The surface this nanobody covers is mostly helical, a patch of hydrophobic side chains with charged residues alongside. It belongs to a VapC family toxin from a type II toxin-antitoxin system of Brevundimonas. All structures and binding effects described here are computed, and none has been measured.

Target sequence: MVNAYLDASVLYSVLIADTHSERVGAWLVDGPTVTFSLWTLTETSSALSHAQRTGRITAGERRGAEIEMDRLLDPTRPDAVIGPEDFLEARRLLERHTTLRAPDALHLAIAEREGWALATLDRGLAAAAEQQGVTLALP

Starting nanobody: EVQLVESGGGLVQTGDSLRLSCAASGSISGALAVAWFRQAPGKQRELVARVFLSGSLDYADFAKVRFTISRDTAKQTVYLQMSSLRPEDTAVYYCAVVLLLELYWGQGTQVTVSS

The two are predicted to dock like this:
Amino acid sequence: MVNAYLDASVLYSVLIADTHSERVGAWLVDGPTVTFSLWTLTETSSALSHAQRTGRITAGERRGAEIEMDRLLDPTRPDAVIGPEDFLEARRLLERHTTLRAPDALHLAIAEREGWALATLDRGLAAAAEQQGVTLALP
Amino acid sequence: EVQLVESGGGLVQTGDSLRLSCAASGSISGALAVAWFRQAPGKQRELVARVFLSGSLDYADFAKVRFTISRDTAKQTVYLQMSSLRPEDTAVYYCAVVLLLELYWGQGTQVTVSS
Repeated sequence: MVNAYLDASVLYSVLIADTHSERVGAWLVDGPTVTFSLWTLTETSSALSHAQRTGRITAGERRGAEIEMDRLLDPTRPDAVIGPEDFLEARRLLERHTTLRAPDALHLAIAEREGWALATLDRGLAAAAEQQGVTLALP
Repeated sequence: EVQLVESGGGLVQTGDSLRLSCAASGSISGALAVAWFRQAPGKQRELVARVFLSGSLDYADFAKVRFTISRDTAKQTVYLQMSSLRPEDTAVYYCAVVLLLELYWGQGTQVTVSS
């Protein structure tokens, strides 16, 4: 089973029930080995702020999601370490894939460096990943 | 972190009913999916039924008419009601729960259906 690196779109759907939560839940029942980075957590917190500001979730729902996300900071659960070379590669990816956003380029750089499959619900990121030869974990 | 314990299995006759229970050691209210799987001797483990956080249900074709998955959120327990049991339903039945990013399994309970 290939390690799958997940981005914020997937983590958000784990924490907040949305139209993608069933697809993500079905995938996780198949028992993939998953990983993430501190960038995944940071970007997810930003998405939660946006959802709260726009009324998609309440302050209580936001707090609950943050508490659950803090459980991923367990030191016995390894996460991807981000290095300076990931930022440099992200810039190259942005040149090659002009519609790719900077947060997504960093996710792609990490998955590419490690040879991990990428789990994302973002169609633009998925398309860039395929062009880079990075396997998509969510079918 | 969560322990799952199945019970309710046993030896029964063709046509009988059984109710399997899966008790969780902690809250499973936020689980993205709760599922029952089974594995017969010499076969791959296969999905029987699952319920998603949304309340959506998904049953294997062999289970659609005869089996019902349900949950009791107050007791942190998942059930599989099986009726009209057949010898081909003989298997170890496993409870599975997706919490956060982890898949948790119970140890399984044996169901044996004699002809």

Residues are numbered sequentially along each chain, not by an antibody scheme. At the start, the binder's CDR1 and CDR2 loops meet the target around its E22 to A26 helical stretch, while CDR3 reaches target residues including V29, F36, L72 and R77. Each trial edits the best binder so far, called the parent.

Does V98D improve predicted binding to the target?

Result: No, it makes predicted binding far worse. In the parent, V98 of CDR3 rests against target L28 and V29, but the variant cannot be placed reliably. The likely reason is the cost of burying a charge against hydrophobic side chains.

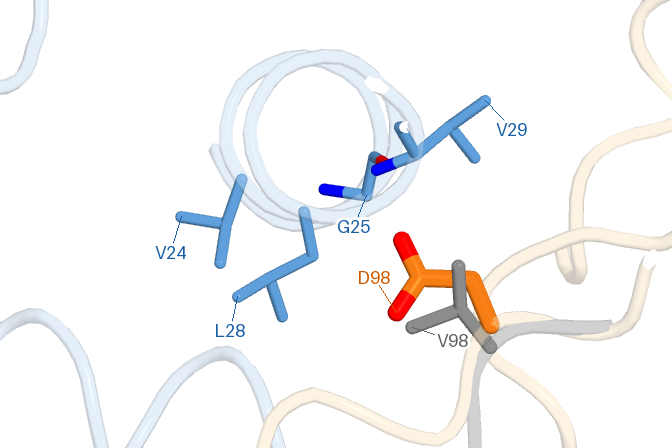
V98D overlaid on the parent's pose, with the old side chain gray, the new one orange and target V24, G25, L28 and V29 blue. These views use one predicted model apiece and draw its polar contacts as dashes; the text follows the consensus of the predictions, so the two can differ.

Is modelled binding preserved, improved or reduced following L32Q+S56R+L103I?

Result: Greatly reduced. The parent's L32 in CDR1 touches target V14 and G25, its S56 in CDR2 hydrogen-bonds to target E22, and its L103 in CDR3 meets target V29. No dependable complex emerges for the variant. Polar glutamine may suit the first site poorly, though any of the edits could be responsible.

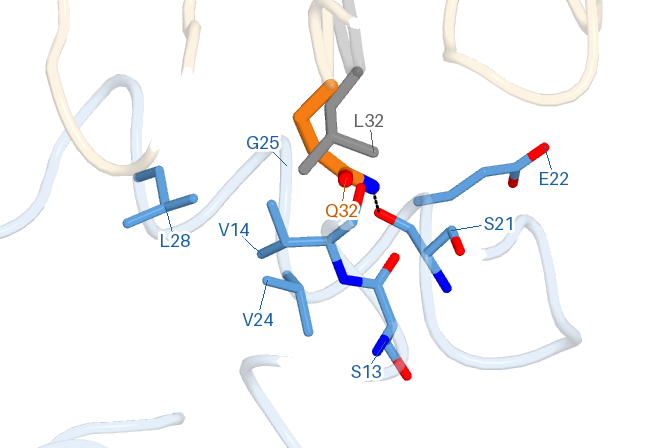
L32Q among target V14, S21, V24, G25 and L28.

Relative to the parent, is the L101R variant predicted to be a tighter or a looser binder?

Result: Much looser. Binder L101 in CDR3 nestles among target L6, V14, V34, F36 and L72. With arginine there, the binding mode becomes uncertain, probably because this greasy pocket cannot compensate for stripping water from a charged group.

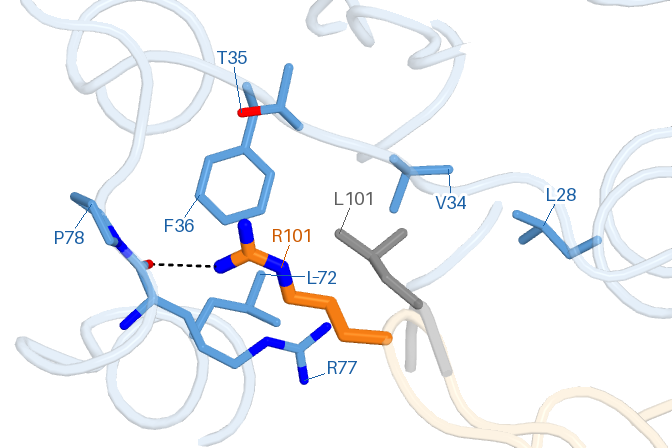
L101R with target V34, F36, L72 and R77.

Is R50I+S56H+L103W expected to bind less or more avidly than the parent?

Result: Far less avidly. The parent's R50, S56 and L103 contact target A26, E22 and V29 respectively, whereas the variant finds no convincing fit. Tryptophan may be too bulky beside target V29, but its effect cannot be separated from the two CDR2 edits.

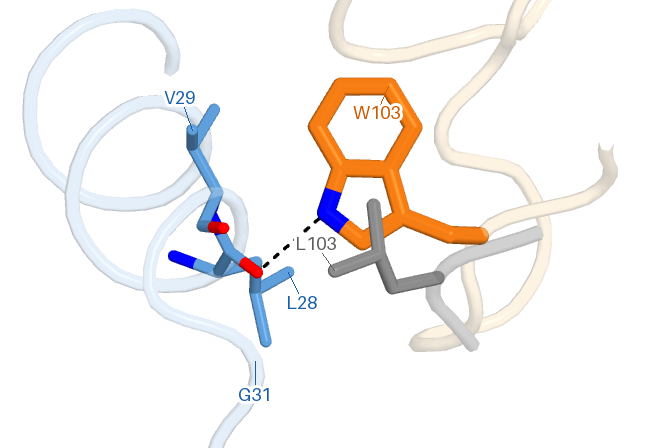
L103W beside target L28, V29 and G31.

How does V98T+L100Q change predicted binding?

Result: It erodes it severely. Binder V98 lies against target L28 and V29, and binder L100 against target L72. Both edits bring polar groups to nonpolar CDR3 contacts, which may be why the variant's position on the target is unresolved.

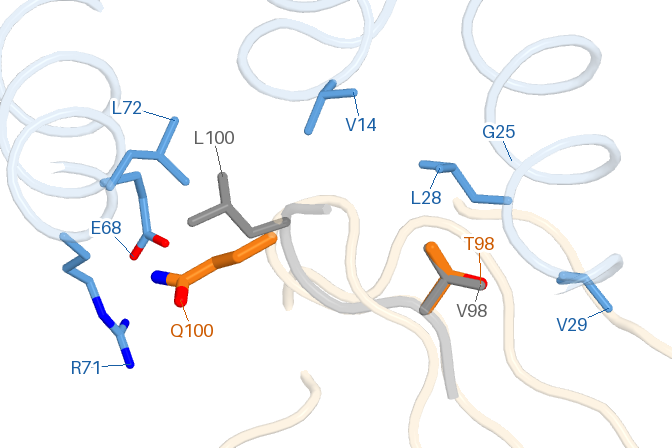
V98T+L100Q overlaid on the parent's pose, with target L28, V29, R71 and L72.

Does F52L+L103S improve computed binding?

Result: No, it makes it much worse. The ring of binder F52 in CDR2 covers target E22 and A26, and binder L103 covers target V29. The variant yields no trustworthy arrangement, perhaps because both replacements offer less hydrophobic surface.

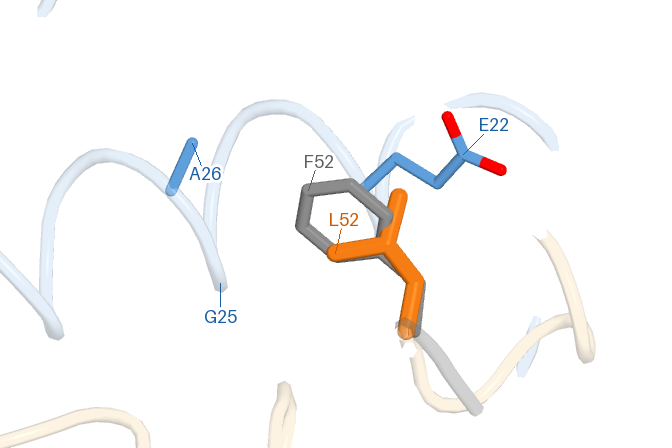
F52L overlaid on the parent's pose, near target E22, G25 and A26.

Following R50W+V98L, is predicted binding preserved, improved or reduced?

Result: Reduced. Binder W50 keeps the contact with target A26 and adds V29, while binder L98 adds target G25 to L28 and V29. The binder's L53 and L101 also gain target A17 and L28 respectively, but its L103 loses target V29. The larger side chains may crowd that leucine away, although the contacts alone do not explain the decline.

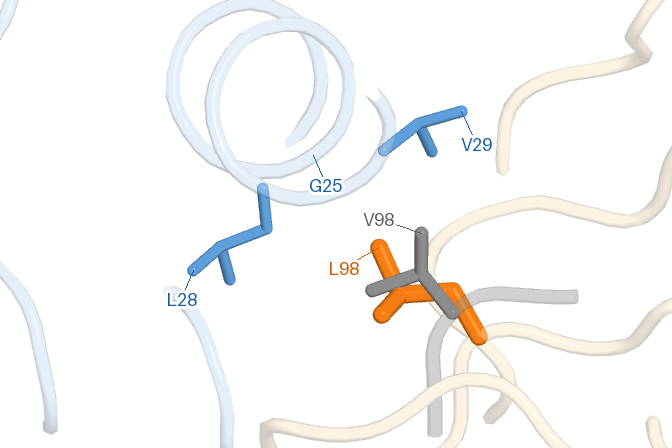
V98L against target G25, L28 and V29.

Is the E102D variant modelled as a tighter or a looser binder than the parent?

Result: Tighter, and it becomes the new parent. Both glutamate and aspartate at this CDR3 position form a salt bridge with target R77. The shorter side chain may give up less flexibility in making that bridge, but no new contact at this position accounts for the gain.

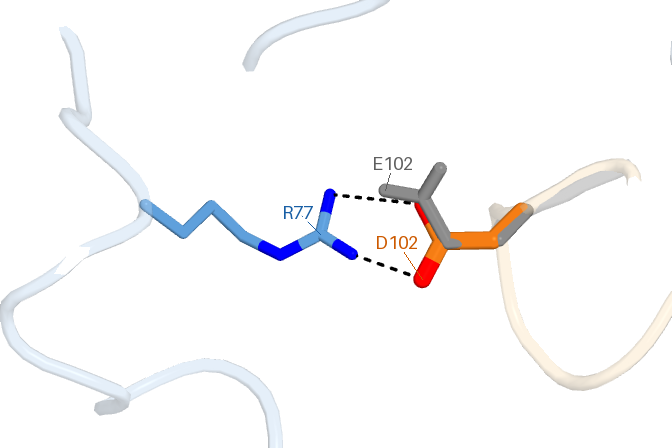
E102D next to target R77.

Is L32Y+D102M predicted to bind less or more avidly than the parent?

Result: Much less avidly. Binder L32 now touches target V14, V24 and G25, and binder D102 pairs with target R77. The variant has no reliable placement. Methionine cannot make the salt bridge and tyrosine may overfill the leucine's space, so either could contribute.

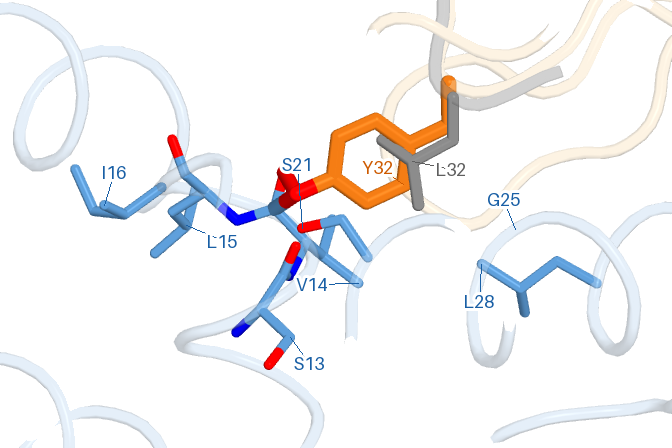
L32Y among target S13, V14, S21, G25 and L28.

How does L32I+L53R change modelled binding?

Result: It boosts it, and both edits are carried forward. Binder I32 keeps target V14, V24 and G25 and adds S21. In CDR2, L53 only grazes target A17, whereas its replacement R53 hydrogen-bonds to the backbone of target S13 and V14. Binder A33 also settles against target G25. Arginine's reach to the backbone and snugger CDR1 packing are both plausible causes.

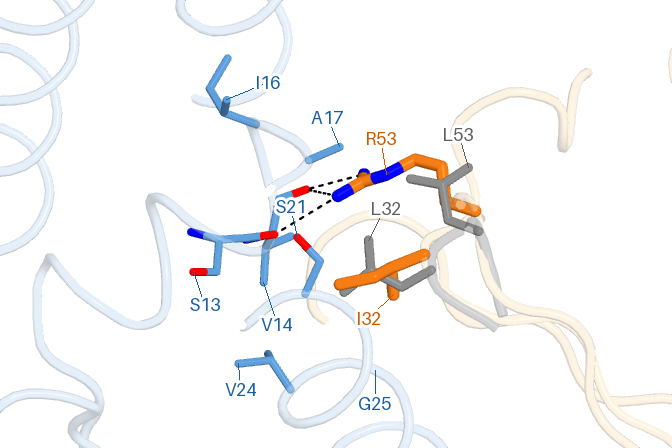
L32I+L53R with target S13, V14, A17, S21, V24 and G25.

Does V34S+S56N+L57T improve predicted binding?

Result: Yes, and all three edits join the parent. Binder N56 retains serine's hydrogen bond to target E22 and also lies against that residue. Binder positions 34 in CDR1 and 57 in CDR2 make no lasting target contact before or after. The longer amide may fit better, but indirect effects of the other edits remain possible.

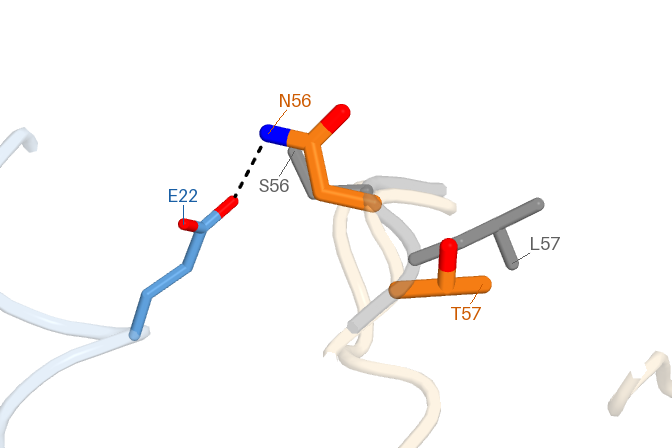
S56N+L57T shown with target E22.

Is computed binding preserved, improved or reduced following I32W?

Result: Sharply reduced. Binder W32 still touches target V14 and S21, and gains target A17 and a hydrogen bond to the V14 backbone, but leaves V24 and G25. Elsewhere, binder R50 trades target V29 for a salt bridge with D30, and binder L100 gains target V14 and E68. Binder A33 loses target G25, and binder R53 its bond to target S13. The large ring appears to shift the interface in a way the new contacts do not repay.

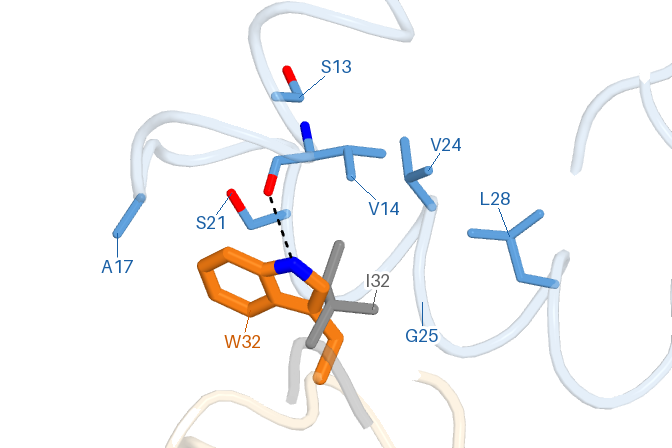
I32W among target V14, A17, S21, V24 and G25.

Relative to the parent, is R53L+L101N expected to bind more tightly or more loosely?

Result: Far more loosely. The parent's R53 hydrogen-bonds to target S21 and the backbone of S13 and V14, which a leucine side chain cannot do. Binder N101 would put a polar amide in the hydrophobic pocket. Either change could explain why no credible complex is found.

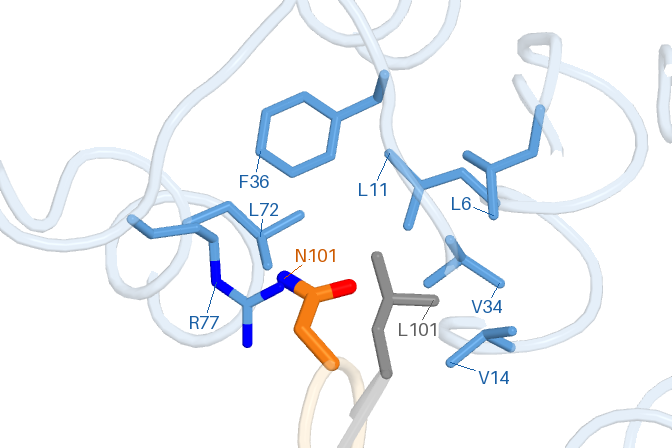
L101N overlaid on the parent's pose, with target L6, V14, V34, F36 and L72.

Is the S54T variant predicted to bind less or more avidly than the parent?

Result: About equally avidly, so the parent keeps S54. Both side chains hydrogen-bond from CDR2 to target E22, suggesting that threonine's extra methyl group is tolerated but adds little.

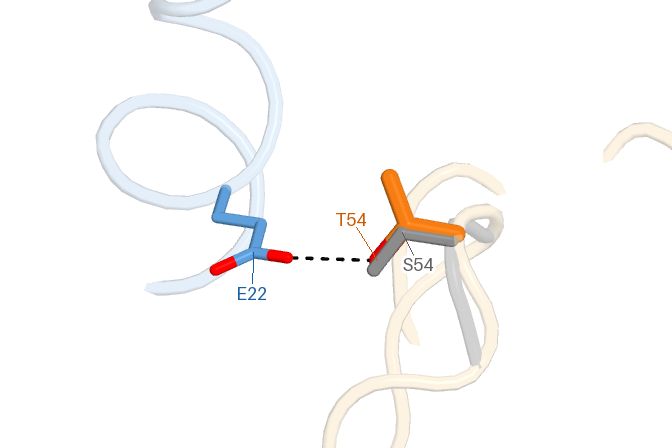
S54T beside target E22.

Briefly, how does L100P+L101F change computed binding?

Result: It erodes it heavily. The parent's L100 leans on target L72 and its L101 fills the adjoining pocket, while the variant's docking is uncertain. Proline may distort CDR3, or the rigid phenyl ring may fit the pocket badly despite being hydrophobic.

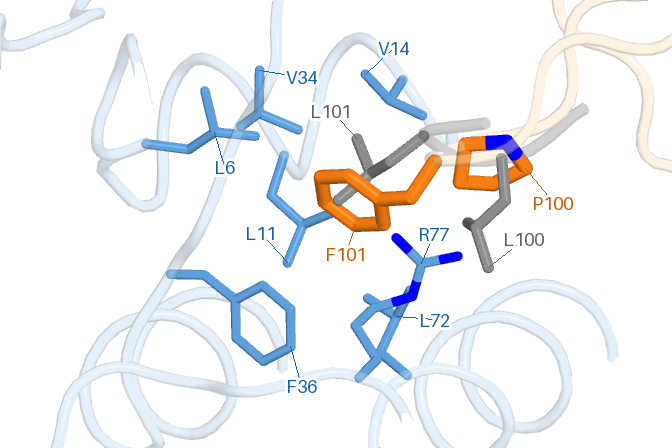
L100P+L101F with target L6, V14, V34, F36 and L72.

Does L101I improve modelled binding?

Result: No, it is roughly neutral, and L101 stays. Binder I101 still meets target L6, V34, F36 and L72, though no longer V14. The pocket seems to accept a differently branched aliphatic side chain of the same size.

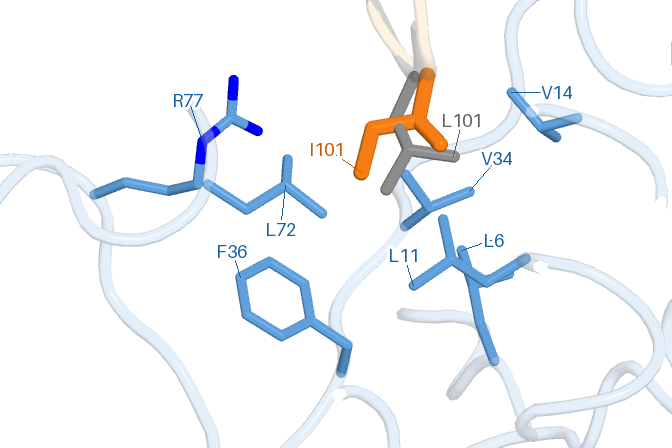
L101I among target L6, V14, V34, F36 and L72.

Is predicted binding preserved, improved or reduced following A33S+D102N+L103F?

Result: Strongly reduced. The parent's A33 touches target G25, its D102 pairs with target R77, and its L103 meets target V29. The variant cannot be positioned with confidence. Losing the negative charge is a plausible cause, but so are serine's polarity and phenylalanine's bulk.

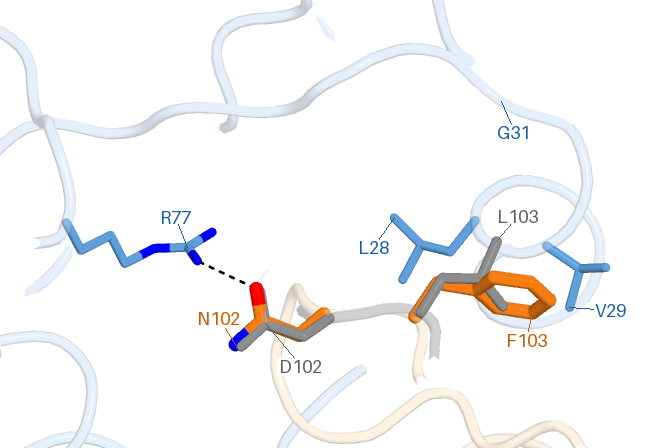
D102N+L103F near target L28, V29, G31 and R77.

The best design overall carries L32I+V34S+L53R+S56N+L57T+E102D and is predicted to bind far better than the starting nanobody.

Final sequence: EVQLVESGGGLVQTGDSLRLSCAASGSISGAIASAWFRQAPGKQRELVARVFRSGNTDYADFAKVRFTISRDTAKQTVYLQMSSLRPEDTAVYYCAVVLLLDLYWGQGTQVTVSS

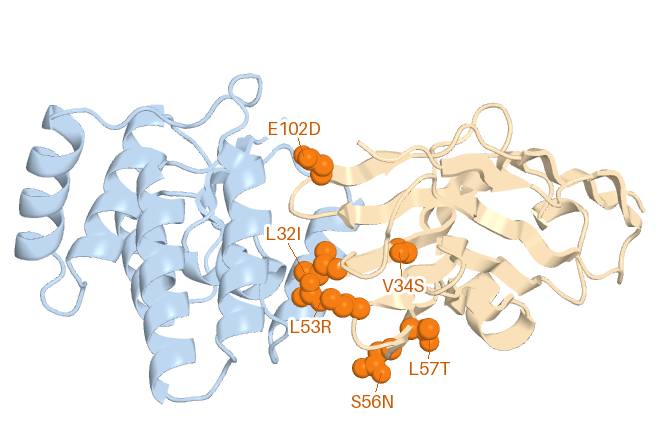
The whole final complex, with the target pale blue, the binder pale orange and the side chains that differ from the start as orange spheres.

What does this target want from a binder?

The predictions favor medium-sized aliphatic side chains on its hydrophobic patch. That means leucine or isoleucine at binder position 101 for the pocket around target F36, with binder V98 and L103 over target V29, binder L100 on target L72, and binder I32 between target V14 and G25.

Around that core, they favor matched polar partners: binder D102 for target R77, serine or threonine at binder position 54 together with N56 for target E22, and binder R53 for the backbone of target S13 and V14. The support for binder I32, R53 and N56 as improvements comes only from combined edits.

The predictions argue against a charge at binder positions 98 or 101 and against tryptophan at 32. Less directly, they discourage removing the acid at 102, making the hydrophobic contacts polar, or putting aromatic rings at 101 or 103. Extra contacts from a larger side chain are no guarantee of better predicted binding here.